# Mutations in an antibody Fv modelled against N-formylglutamate amidohydrolase

The target was N-formylglutamate amidohydrolase from Cytophagales.

Target sequence: MFAGADTILMSHRGWDPGALNLAKYLARQLEAPLFIQKASRLLIEMNRSLYNKELFSEFTTNIEQRLKDHLLEKYYYPYRTEVEQKIAEYINQGSPVLHLSVHTFTPVLNGIIRTVDIGLLYDDARLAEKRFCEEWKLRLNAELTESVIMLNCPYNGADDGFTTYLRTKFQENDYLGIELEINQKHNDTPEMKQIKEALVYSLSPFIYR

Starting Fv, with VH and VL each numbered sequentially: VH: QVQLQESGPGLVAPSQSLSITCTVSGFSLTSYHVNWVRQPPGKGLEWLGMITSSGSTFYNSALKSRLSISKDNSKSQVFLKMNSLHTDDTARYYCARLDWGYFDYWGQGTTLTVSS VL: DIVLTQSPASLSASVGETVTITCRASGNIHSALAWYQQKQGKSPQLLVYYNKVLADGVPSRFSGSGSGTQYSLKINSLQPDDFGSYYCQHYYRGIVTFGGGTKLEIK

Predicted structure:
């Protein structure tokens, strides 16, 4: 039973075009801490587990192991540990956490046009996350009548990712790990202004500050 | 079944204090927010304040100096206190559950008359 | 703080008619508006939330519309049970605001 959060926490996927700017806007408007991936352009995917083949990009997959270890020590571990510790602090103080991980996706992938405008990604095995995303979708649809808003689309929120890792650390009544996916076709458009305002106002009833 | 039920004194003299209790069942006060709303006879709804699941409080700015909302989670009770009563405080007082910014369940309300 | 202005303050209508009640906000509320029905002597009941979403058990003859600062509740084919008072409501960051109400009376 997760009717609202005293604490919302923001992160972003480091090399998704537009994700950082959106995360900054949301964090400012919702007065939420924002965790920024300092190496988002440096070719290590902090949103993947250590065993995932996509941990290192096409630009770094073939570098020396010593340099890979350096990227992990300098960027990967400090970032993931800092976020995890902050969530644990809030939960230990009795404050349930809503974590929004801000992502964007390409409008075309492998020749397929993706018509989803906004994806709300969660773990279907966590009823608290499912209820939150269903309610959020209803509110977003009421404001954004022309937008295609989908649950667990274009990706599944239970796939390998930072929120999936954090769910292994925290119970569903203490932590909601939600990935917000925005279609990159909206980057730098008037439609993005409408989307980001709707995101703020639709979440405000869930946040008590 | 979600239920909220108000109980209060019914009649109070001016300048005295009001204490009304909202007893809830079918949900936990640690999981939902409860608000107080009043309605003078023949008039509209006026929001008084809220206590959140975590115990934070919010008040109607016009009444803030006279209001106090508290709760006892173990007894499933929310309390409204209002000081320095006026005849204008005569109204039906409701408690209501807030879910995502809207009131999904209301109590029956209890009538307070402020009269000498 | 947002101010909500409802109009009309009262109206009379017959069973079977269609009526529209309006709610104007003093600033953009981004569809964060609910509608409540209050029958004589009863508590308010949620009809519509977030402008357009019908609460459970509310018949489809009720509908919300509008955007920005202008919102409406439409009631098609009025039934005897629909007479009473209607209120709009906004919530933002811990503060709740109600409109002044609209009393719908049988002609």
């Amino acid at each position: 039973m997760f009717a609202g959060a005293d604490t919302i926490l923001m992160s972003h996927r480091g090399w998704d075009p537009g994700a950082l700017n959106l995360a900054k806007y949301l964090a400012r408007q919702l007065e939420a801490p924002l965790f920024i991936q300092k190496a988002s352009r440096l070719l290590i995917e902090m949103n993947r587990s250590l065993y995932n083949k996509e941990l290192f990009s096409e630009f770094t997959t073939n570098i020396e192991q010593r340099l890979k270890d350096h990227l992990l020590e300098k960027y990967y571990y400090p970032y993931r540990t800092e976020v995890e510790q902050k969530i644990a602090e809030y939960i230990n103080q009795g404050s349930p956490v809503l974590h929004l991980s801000v992502h964007t996706f390409t409008p075309v992938l492998n020749g397929i046009i993706r018509t989803v405008d906004i994806g709300l990604l969660y773990d279907d095995a966590r009823l608290a996350e499912k209820r939150f995303c269903e309610e959020w979708k209803l509110r977003l649809n009421a404001e954004l009548t022309e937008s295609v808003i989908m649950l667990n689309c274009p990706y599944n929120g239970a796939d390998d990712g930072f929120t999936t890792y954090l769910r292994t650390k925290f119970q569903e009544n203490d932590y909601l790990g939600i990935e917000l996916e925005i279609n990159q076709k909206h980057n730098d458009t008037p439609e993005m202004k409408q989307i980001k305002e709707a995101l703020v106002y639709s979440l405000s009833p869930f946040i008590y500050r | 079944q979600v239920q909220l039920q108000e109980s209060g004194p019914g009649l109070v003299a001016p300048s005295q204090s009001l204490s009304i209790t909202c007893t809830v069942s079918g949900f936990s006060l640690t999981s939902y927010h409860v608000n107080w709303v009043r309605q003078p006879p023949g008039k509209g709804l006026e929001w008084l304040g809220m206590i959140t699941s975590s115990g934070s409080t919010f008040y109607n700015s016009a009444l803030k100096s006279r209001l106090s909302i508290s709760k006892d989670n173990s007894k499933s009770q929310v309390f409204l206190k209002m000081n320095s009563l006026h005849t204008d405080d005569t109204a039906r007082y409701y408690c209501a559950r807030l879910d995502w910014g809207y009131f999904d369940y209301w109590g029956q309300g209890t009538t307070l008359t402020v009269s000498s | 703080d947002i101010v909500l202005t409802q109009s009309p303050a009262s109206l009379s209508a017959s069973v079977g008619e269609t009526v529209t009640i309006t709610c104007r906000a003093s600033g953009n509320i981004h569809s964060a508006l609910a509608w409540y029905q209050q029958k004589q002597g009863k508590s308010p009941q949620l009809l519509v939330y977030y402008n357009k979403v019908l609460a459970d058990g509310v018949p489809s003859r009720f509908s919300g519309s509008g955007s920005g600062t202008q919102y409406s509740l439409k009631i098609n084919s009025l039934q005897p049970d629909d007479f009473g008072s209607y209120y709009c409501q906004h919530y933002y960051r811990g503060i709740v605001t109600f409109g002044g109400g609209t009393k719908l009376e049988i002609k």

All structures and outcomes described here were computed, and none was measured.

Trial 1. Were the binder to take on VH D99L, the predicted result would be a large loss of binding. Asp99, in CDR-H3, had only grazed target Ala3, yet with leucine there the complex could not be modelled reliably. So slight a contact did not explain the loss, although the aspartate may have helped to shape the loop. The starting design remained the running best.

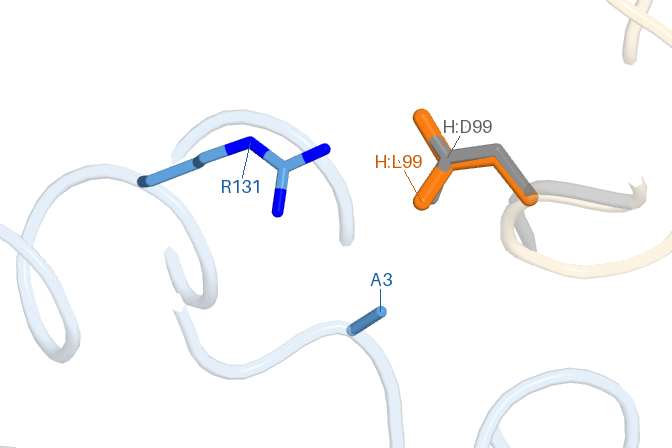
VH D99L superposed on the earlier design's pose near target Ala3 and Arg131, with the old side chain in gray, the new one in orange and target residues in blue. Throughout, dashed lines are the polar contacts of just the one model drawn; the text counts only contacts that most of the models share.

Trial 2. For VH Y32F, the predicted outcome relative to the running best was essentially a draw. Tyr32, in CDR-H1, had rested against target Ala3, and phenylalanine kept that contact while also reaching target Met1. Elsewhere, VH His33 lost its hydrogen bond to target Tyr208. The tyrosine hydroxyl appeared dispensable beside these nonpolar residues, and the mutation was not retained.

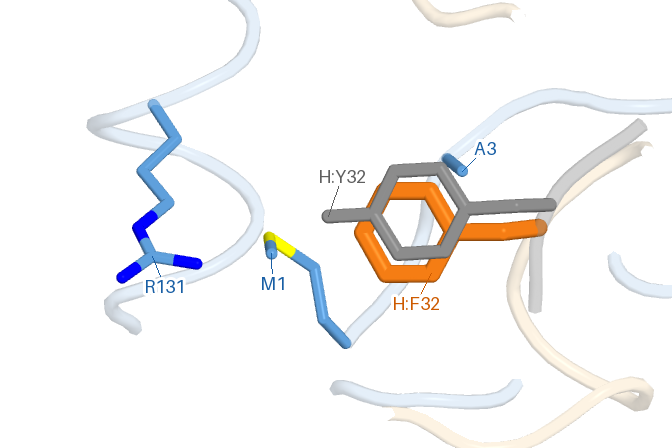
VH Y32F with target Met1, Ala3 and Arg131.

Trial 3. VH W100D pushed predicted binding sharply downward. Trp100, in CDR-H3, had lain against the target's helical residues Phe132, Glu135, Trp136, Arg139 and Phe206, with its backbone hydrogen-bonded to Arg139. The aspartate variant yielded no dependable binding mode and was discarded. A short, charged side chain was presumably a poor substitute for a broad indole ring in this aromatic-rich site.

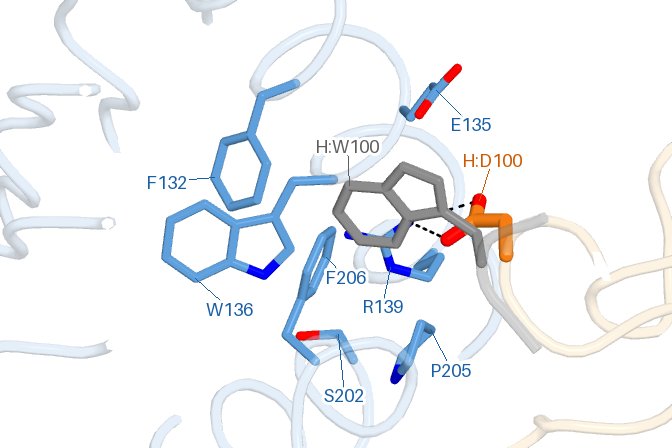
VH W100D with target Phe132, Glu135, Trp136, Arg139, Ser202, Pro205 and Phe206.

Trial 4. The model suggested that VH W100L + VL S31N hindered recognition of the target. Leu100 preserved the backbone hydrogen bond to target Arg139 and the contacts with Glu135 and Phe206, but gave up tryptophan's packing against Phe132, Trp136 and Arg139. In CDR-L1, Ser31 had only skirted target Ala142 and Glu143, whereas Asn31 formed a hydrogen bond to Glu143. The diminished packing was a plausible cause of the decline, but the two effects could not be separated. Neither mutation was kept.

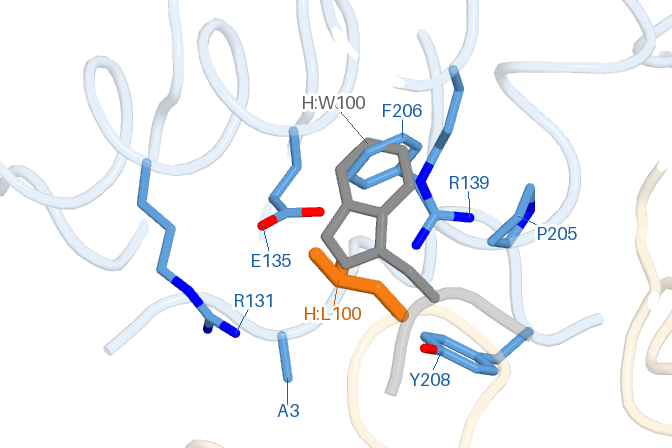
VH W100L with target Ala3, Arg131, Glu135, Arg139, Pro205, Phe206 and Tyr208.

Trial 5. With VH F58P in place, predicted binding stayed about level. Phe58, in CDR-H2, had leaned on target Tyr208, which proline scarcely reached. The same tyrosine also lost its hydrogen bond from VH His33 and its contact with VH Met50. These interactions seemed to contribute little, and the running best was unchanged.

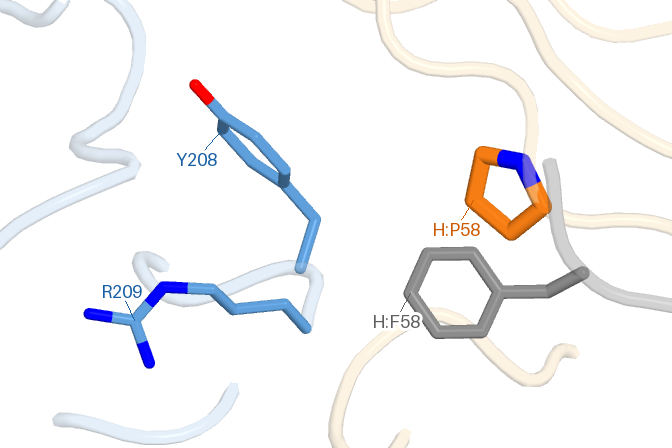
VH F58P with target Tyr208 and Arg209.

Trial 6. Introducing VH D99F was predicted to cause a large loss of binding. The marginal contact of Asp99 with target Ala3 gave way to a complex that could not be placed with confidence, and the mutation was dropped. Leucine and phenylalanine both added hydrophobic bulk and removed a carboxylate, so the position may have required small size, polarity or both.

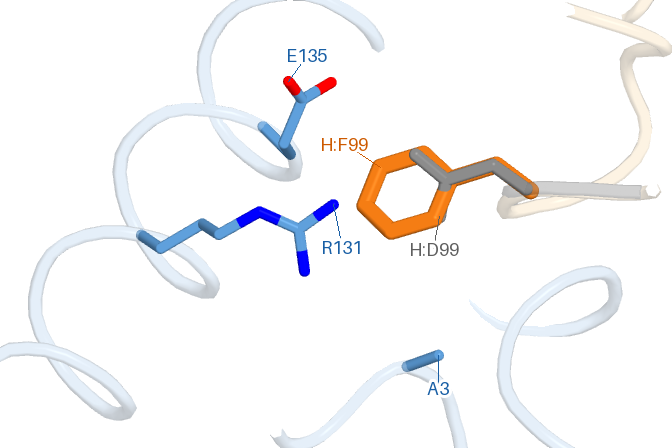
VH D99F superposed on the earlier design's pose near target Ala3, Arg131 and Glu135.

Trial 7. For VH Y32I, the computed comparison with the running best showed no clear difference. Isoleucine met target Ala3 as tyrosine had, while VL His30 lost its hydrogen bond to target Glu143. Together with the phenylalanine variant, this suggested that nonpolar contact sufficed at VH position 32, with or without a ring. Tyrosine was retained.

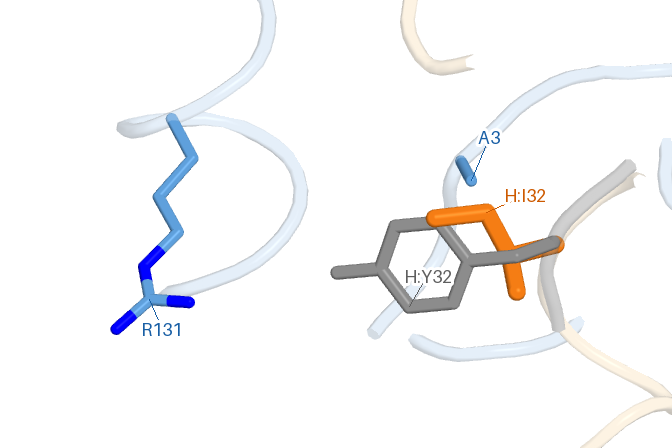
VH Y32I with target Ala3 and Arg131.

Trial 8. VL S31T moved predicted binding in neither direction. Serine had brushed target Ala142 and Glu143, and threonine brushed only Ala142. The added methyl group apparently found little to engage at this edge of the interface, and the mutation was not carried forward.

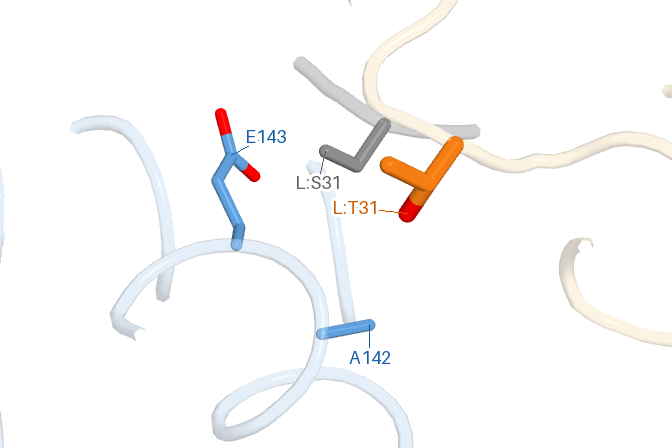
VL S31T with target Ala142 and Glu143.

Trial 9. According to the model, VH G101K severely hindered recognition of the target. Gly101, next to Trp100 in CDR-H3, had made only glancing contact with target Pro205, and no credible complex was obtained with lysine. The long, charged side chain may have lacked room, or the loop may have needed a backbone conformation accessible to glycine. The running best kept Gly101.

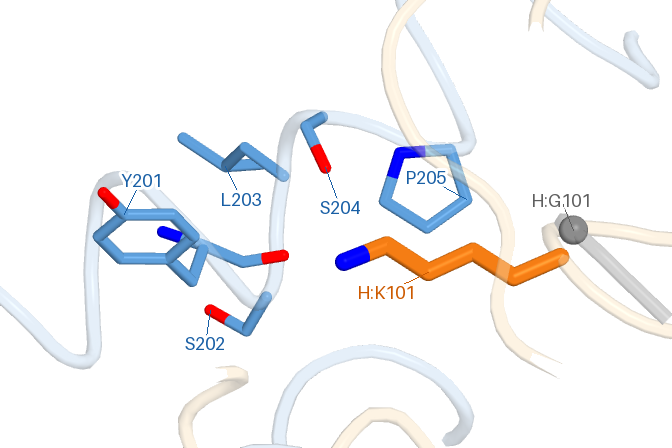
VH G101K superposed on the earlier design's pose near target Tyr201, Ser202, Leu203, Ser204 and Pro205.

Trial 10. With VL Y91I in place, predicted binding rose substantially. Tyr91, in CDR-L3, had contacted target Pro205 and Tyr208, and isoleucine retained only Pro205. The new interactions arose in VH, where Ser31 and Trp100 each formed a backbone-to-backbone hydrogen bond with target Ala3, and Trp100 also bonded to the backbone of target Ser202. Meanwhile, VH His33 lost its hydrogen bond to target Tyr208, and VL His30 lost both its hydrogen bond and its packing with target Glu143. The smaller side chain may have allowed the VH loops to settle more closely onto the target. This variant became the running best.

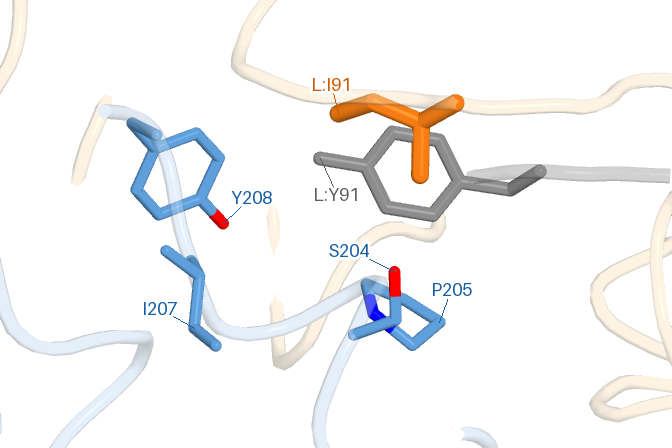
VL Y91I with target Ser204, Pro205, Ile207 and Tyr208.

Trial 11. Adding VH S53I + VH Y102R gave a predicted improvement in binding. In CDR-H2, Ser53 had hardly reached target Pro96, whereas isoleucine brought nonpolar surface against both Gly4 and Pro96. In CDR-H3, the contact of Tyr102 with target Pro205 was replaced by a salt bridge from Arg102 to target Glu135, although the new positive charge also lay near target Arg139. In addition, the backbone of VH Ser54 formed a hydrogen bond to target Asp6, and VL Tyr49 came against Glu135. Either the added packing or the charge pairing could have helped, as neither mutation was tested alone. Both entered the running best.

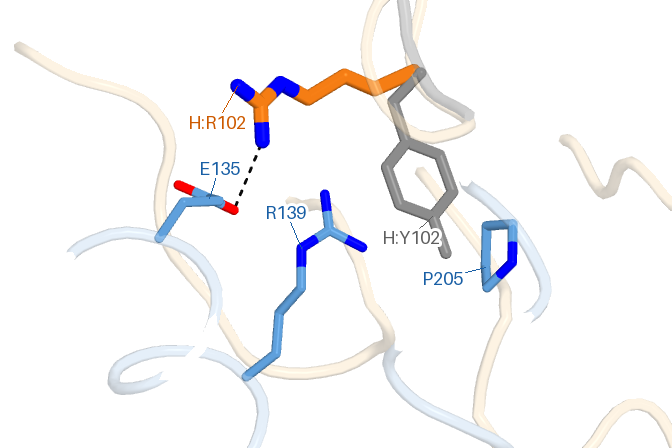
VH Y102R with target Glu135, Arg139 and Pro205.

Trial 12. For VL V53I, the predicted outcome against the running best was a gain. Val53, in CDR-L2, had touched target Leu138, and the longer isoleucine extended the contact to Arg139. VH His33 also gained contact with target Gly4, while VH Tyr32 drew away from target Met1 and the backbone bond from VH Ser54 to target Asp6 disappeared. The extra carbon probably improved coverage of the helix, where an arginine can offer its aliphatic stem for packing. The mutation was carried forward.

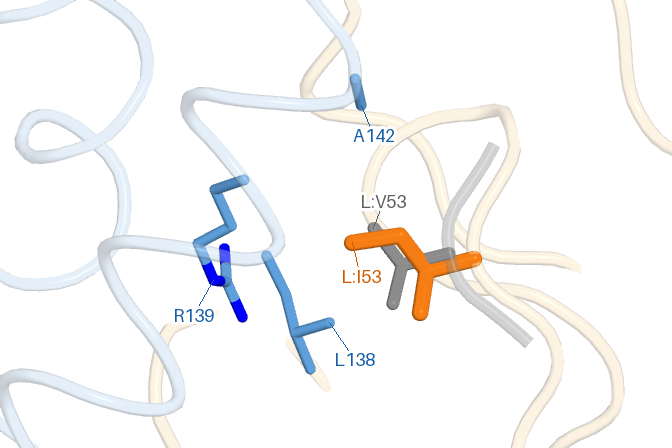
VL V53I with target Leu138, Arg139 and Ala142.

Trial 13. VL Y49F left predicted binding roughly where it was. The framework residue Tyr49 had been hydrogen-bonded to target Glu135 and had lain against both Glu135 and Arg139; phenylalanine kept only the Arg139 contact. VH Asp99 also came near the like charge of Glu135, and VH Trp100 lost contact with target Leu203. The contacts did not explain why these changes cost so little, though the hydroxyl appeared nonessential. Tyr49 stayed in the running best.

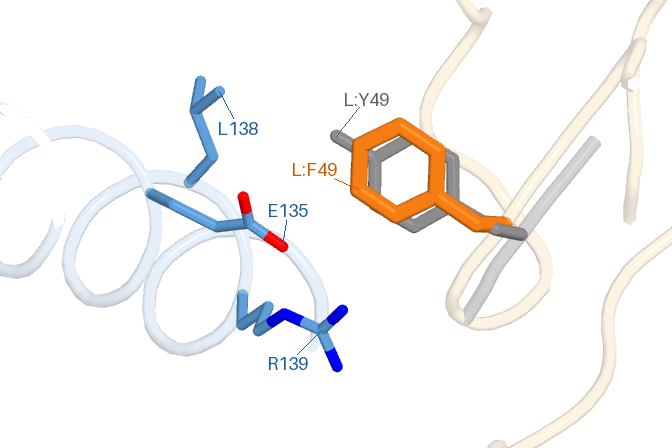
VL Y49F with target Glu135, Leu138 and Arg139.

Trial 14. The model indicated that VH S31W did not appreciably affect recognition of the target. In CDR-H1, tryptophan exchanged the hydrogen bond from Ser31 to the backbone of target Met1 for packing against Met1 and Asn173, preserving the main-chain bond with Ala3. Elsewhere, VH Ile53, Ser54 and Phe58 gained interactions with target Gly4, Asp6 and Tyr208, respectively. VH His33 lost contact with Gly4, and the backbones of VH Trp100 and Gly101 lost their bonds to Ala3 and Tyr208. Gains and losses may have cancelled, and the mutation was not adopted.

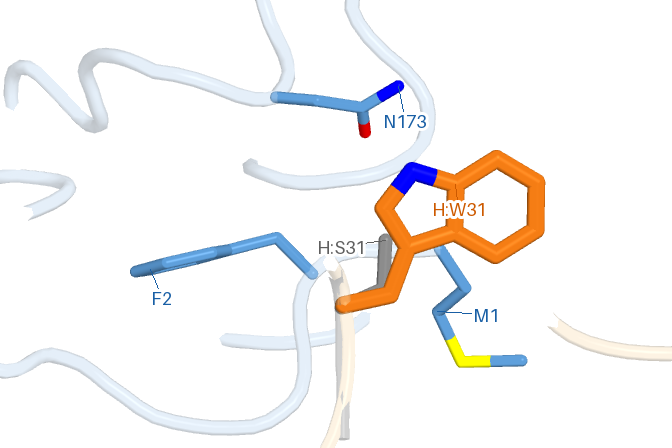
VH S31W with target Met1, Phe2 and Asn173.

Trial 15. With VH W100F in place, predicted binding fell steeply. Phenylalanine contacted target Ala3, Arg131, Phe132, Glu135 and Phe206 and kept the backbone bond to Arg139. However, it lacked tryptophan's packing against Trp136, Arg139, Leu203 and Pro205, as well as its hydrogen bonds to the backbones of Ala3 and Ser202. VH Ser31 also lost its bond to Ala3, and VH His33 and Ser54 lost contact with target Gly4 and Ser95. New interactions of VH Tyr32, Ser54 and Phe58 with target Met1, Gly94 and Arg209 did not compensate. The site seemed to favor the full indole, whose breadth and ring NH were missing from every replacement tried. Trp100 was retained.

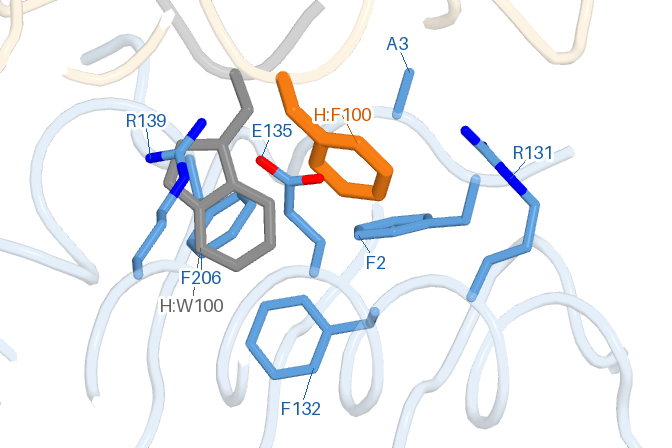
VH W100F with target Phe2, Ala3, Arg131, Phe132, Glu135, Arg139 and Phe206.

The best design overall was that of trial 12, carrying VH S53I + VH Y102R + VL V53I + VL Y91I. Its interface was modelled with confidence, and its predicted binding was far better than that of the starting Fv.

Final sequence: VH: QVQLQESGPGLVAPSQSLSITCTVSGFSLTSYHVNWVRQPPGKGLEWLGMITISGSTFYNSALKSRLSISKDNSKSQVFLKMNSLHTDDTARYYCARLDWGRFDYWGQGTTLTVSS VL: DIVLTQSPASLSASVGETVTITCRASGNIHSALAWYQQKQGKSPQLLVYYNKILADGVPSRFSGSGSGTQYSLKINSLQPDDFGSYYCQHIYRGIVTFGGGTKLEIK

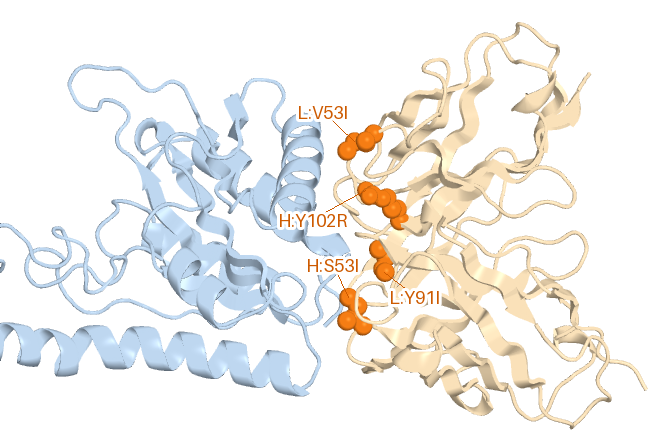
The whole final complex, with the target in pale blue, the binder in pale orange and side chains that differ from the start as orange spheres.

Taken together, the predictions favored an interface centered on CDR-H3. Tryptophan at VH 100 lay against target Phe132, Glu135, Trp136, Arg139, Leu203, Pro205 and Phe206, and its neighbors Asp99 and Gly101 were best left intact. Backbone hydrogen bonds tied this loop to target Ala3, Arg139, Pro205 and Tyr208. Around that core, the predictions favored isoleucine over tyrosine at VL 91, near target Pro205 and Tyr208, and over valine at VL 53, against target Leu138 and Arg139. They also favored, as a pair, isoleucine at VH 53 beside target Pro96 and arginine at VH 102 opposite target Glu135. VH positions 31, 32 and 58 and VL positions 31 and 49 tolerated the single mutations tried without clear benefit. The changes to avoid, as modelled, were smaller or charged replacements for VH Trp100, bulky hydrophobic residues at VH 99 and lysine at VH 101.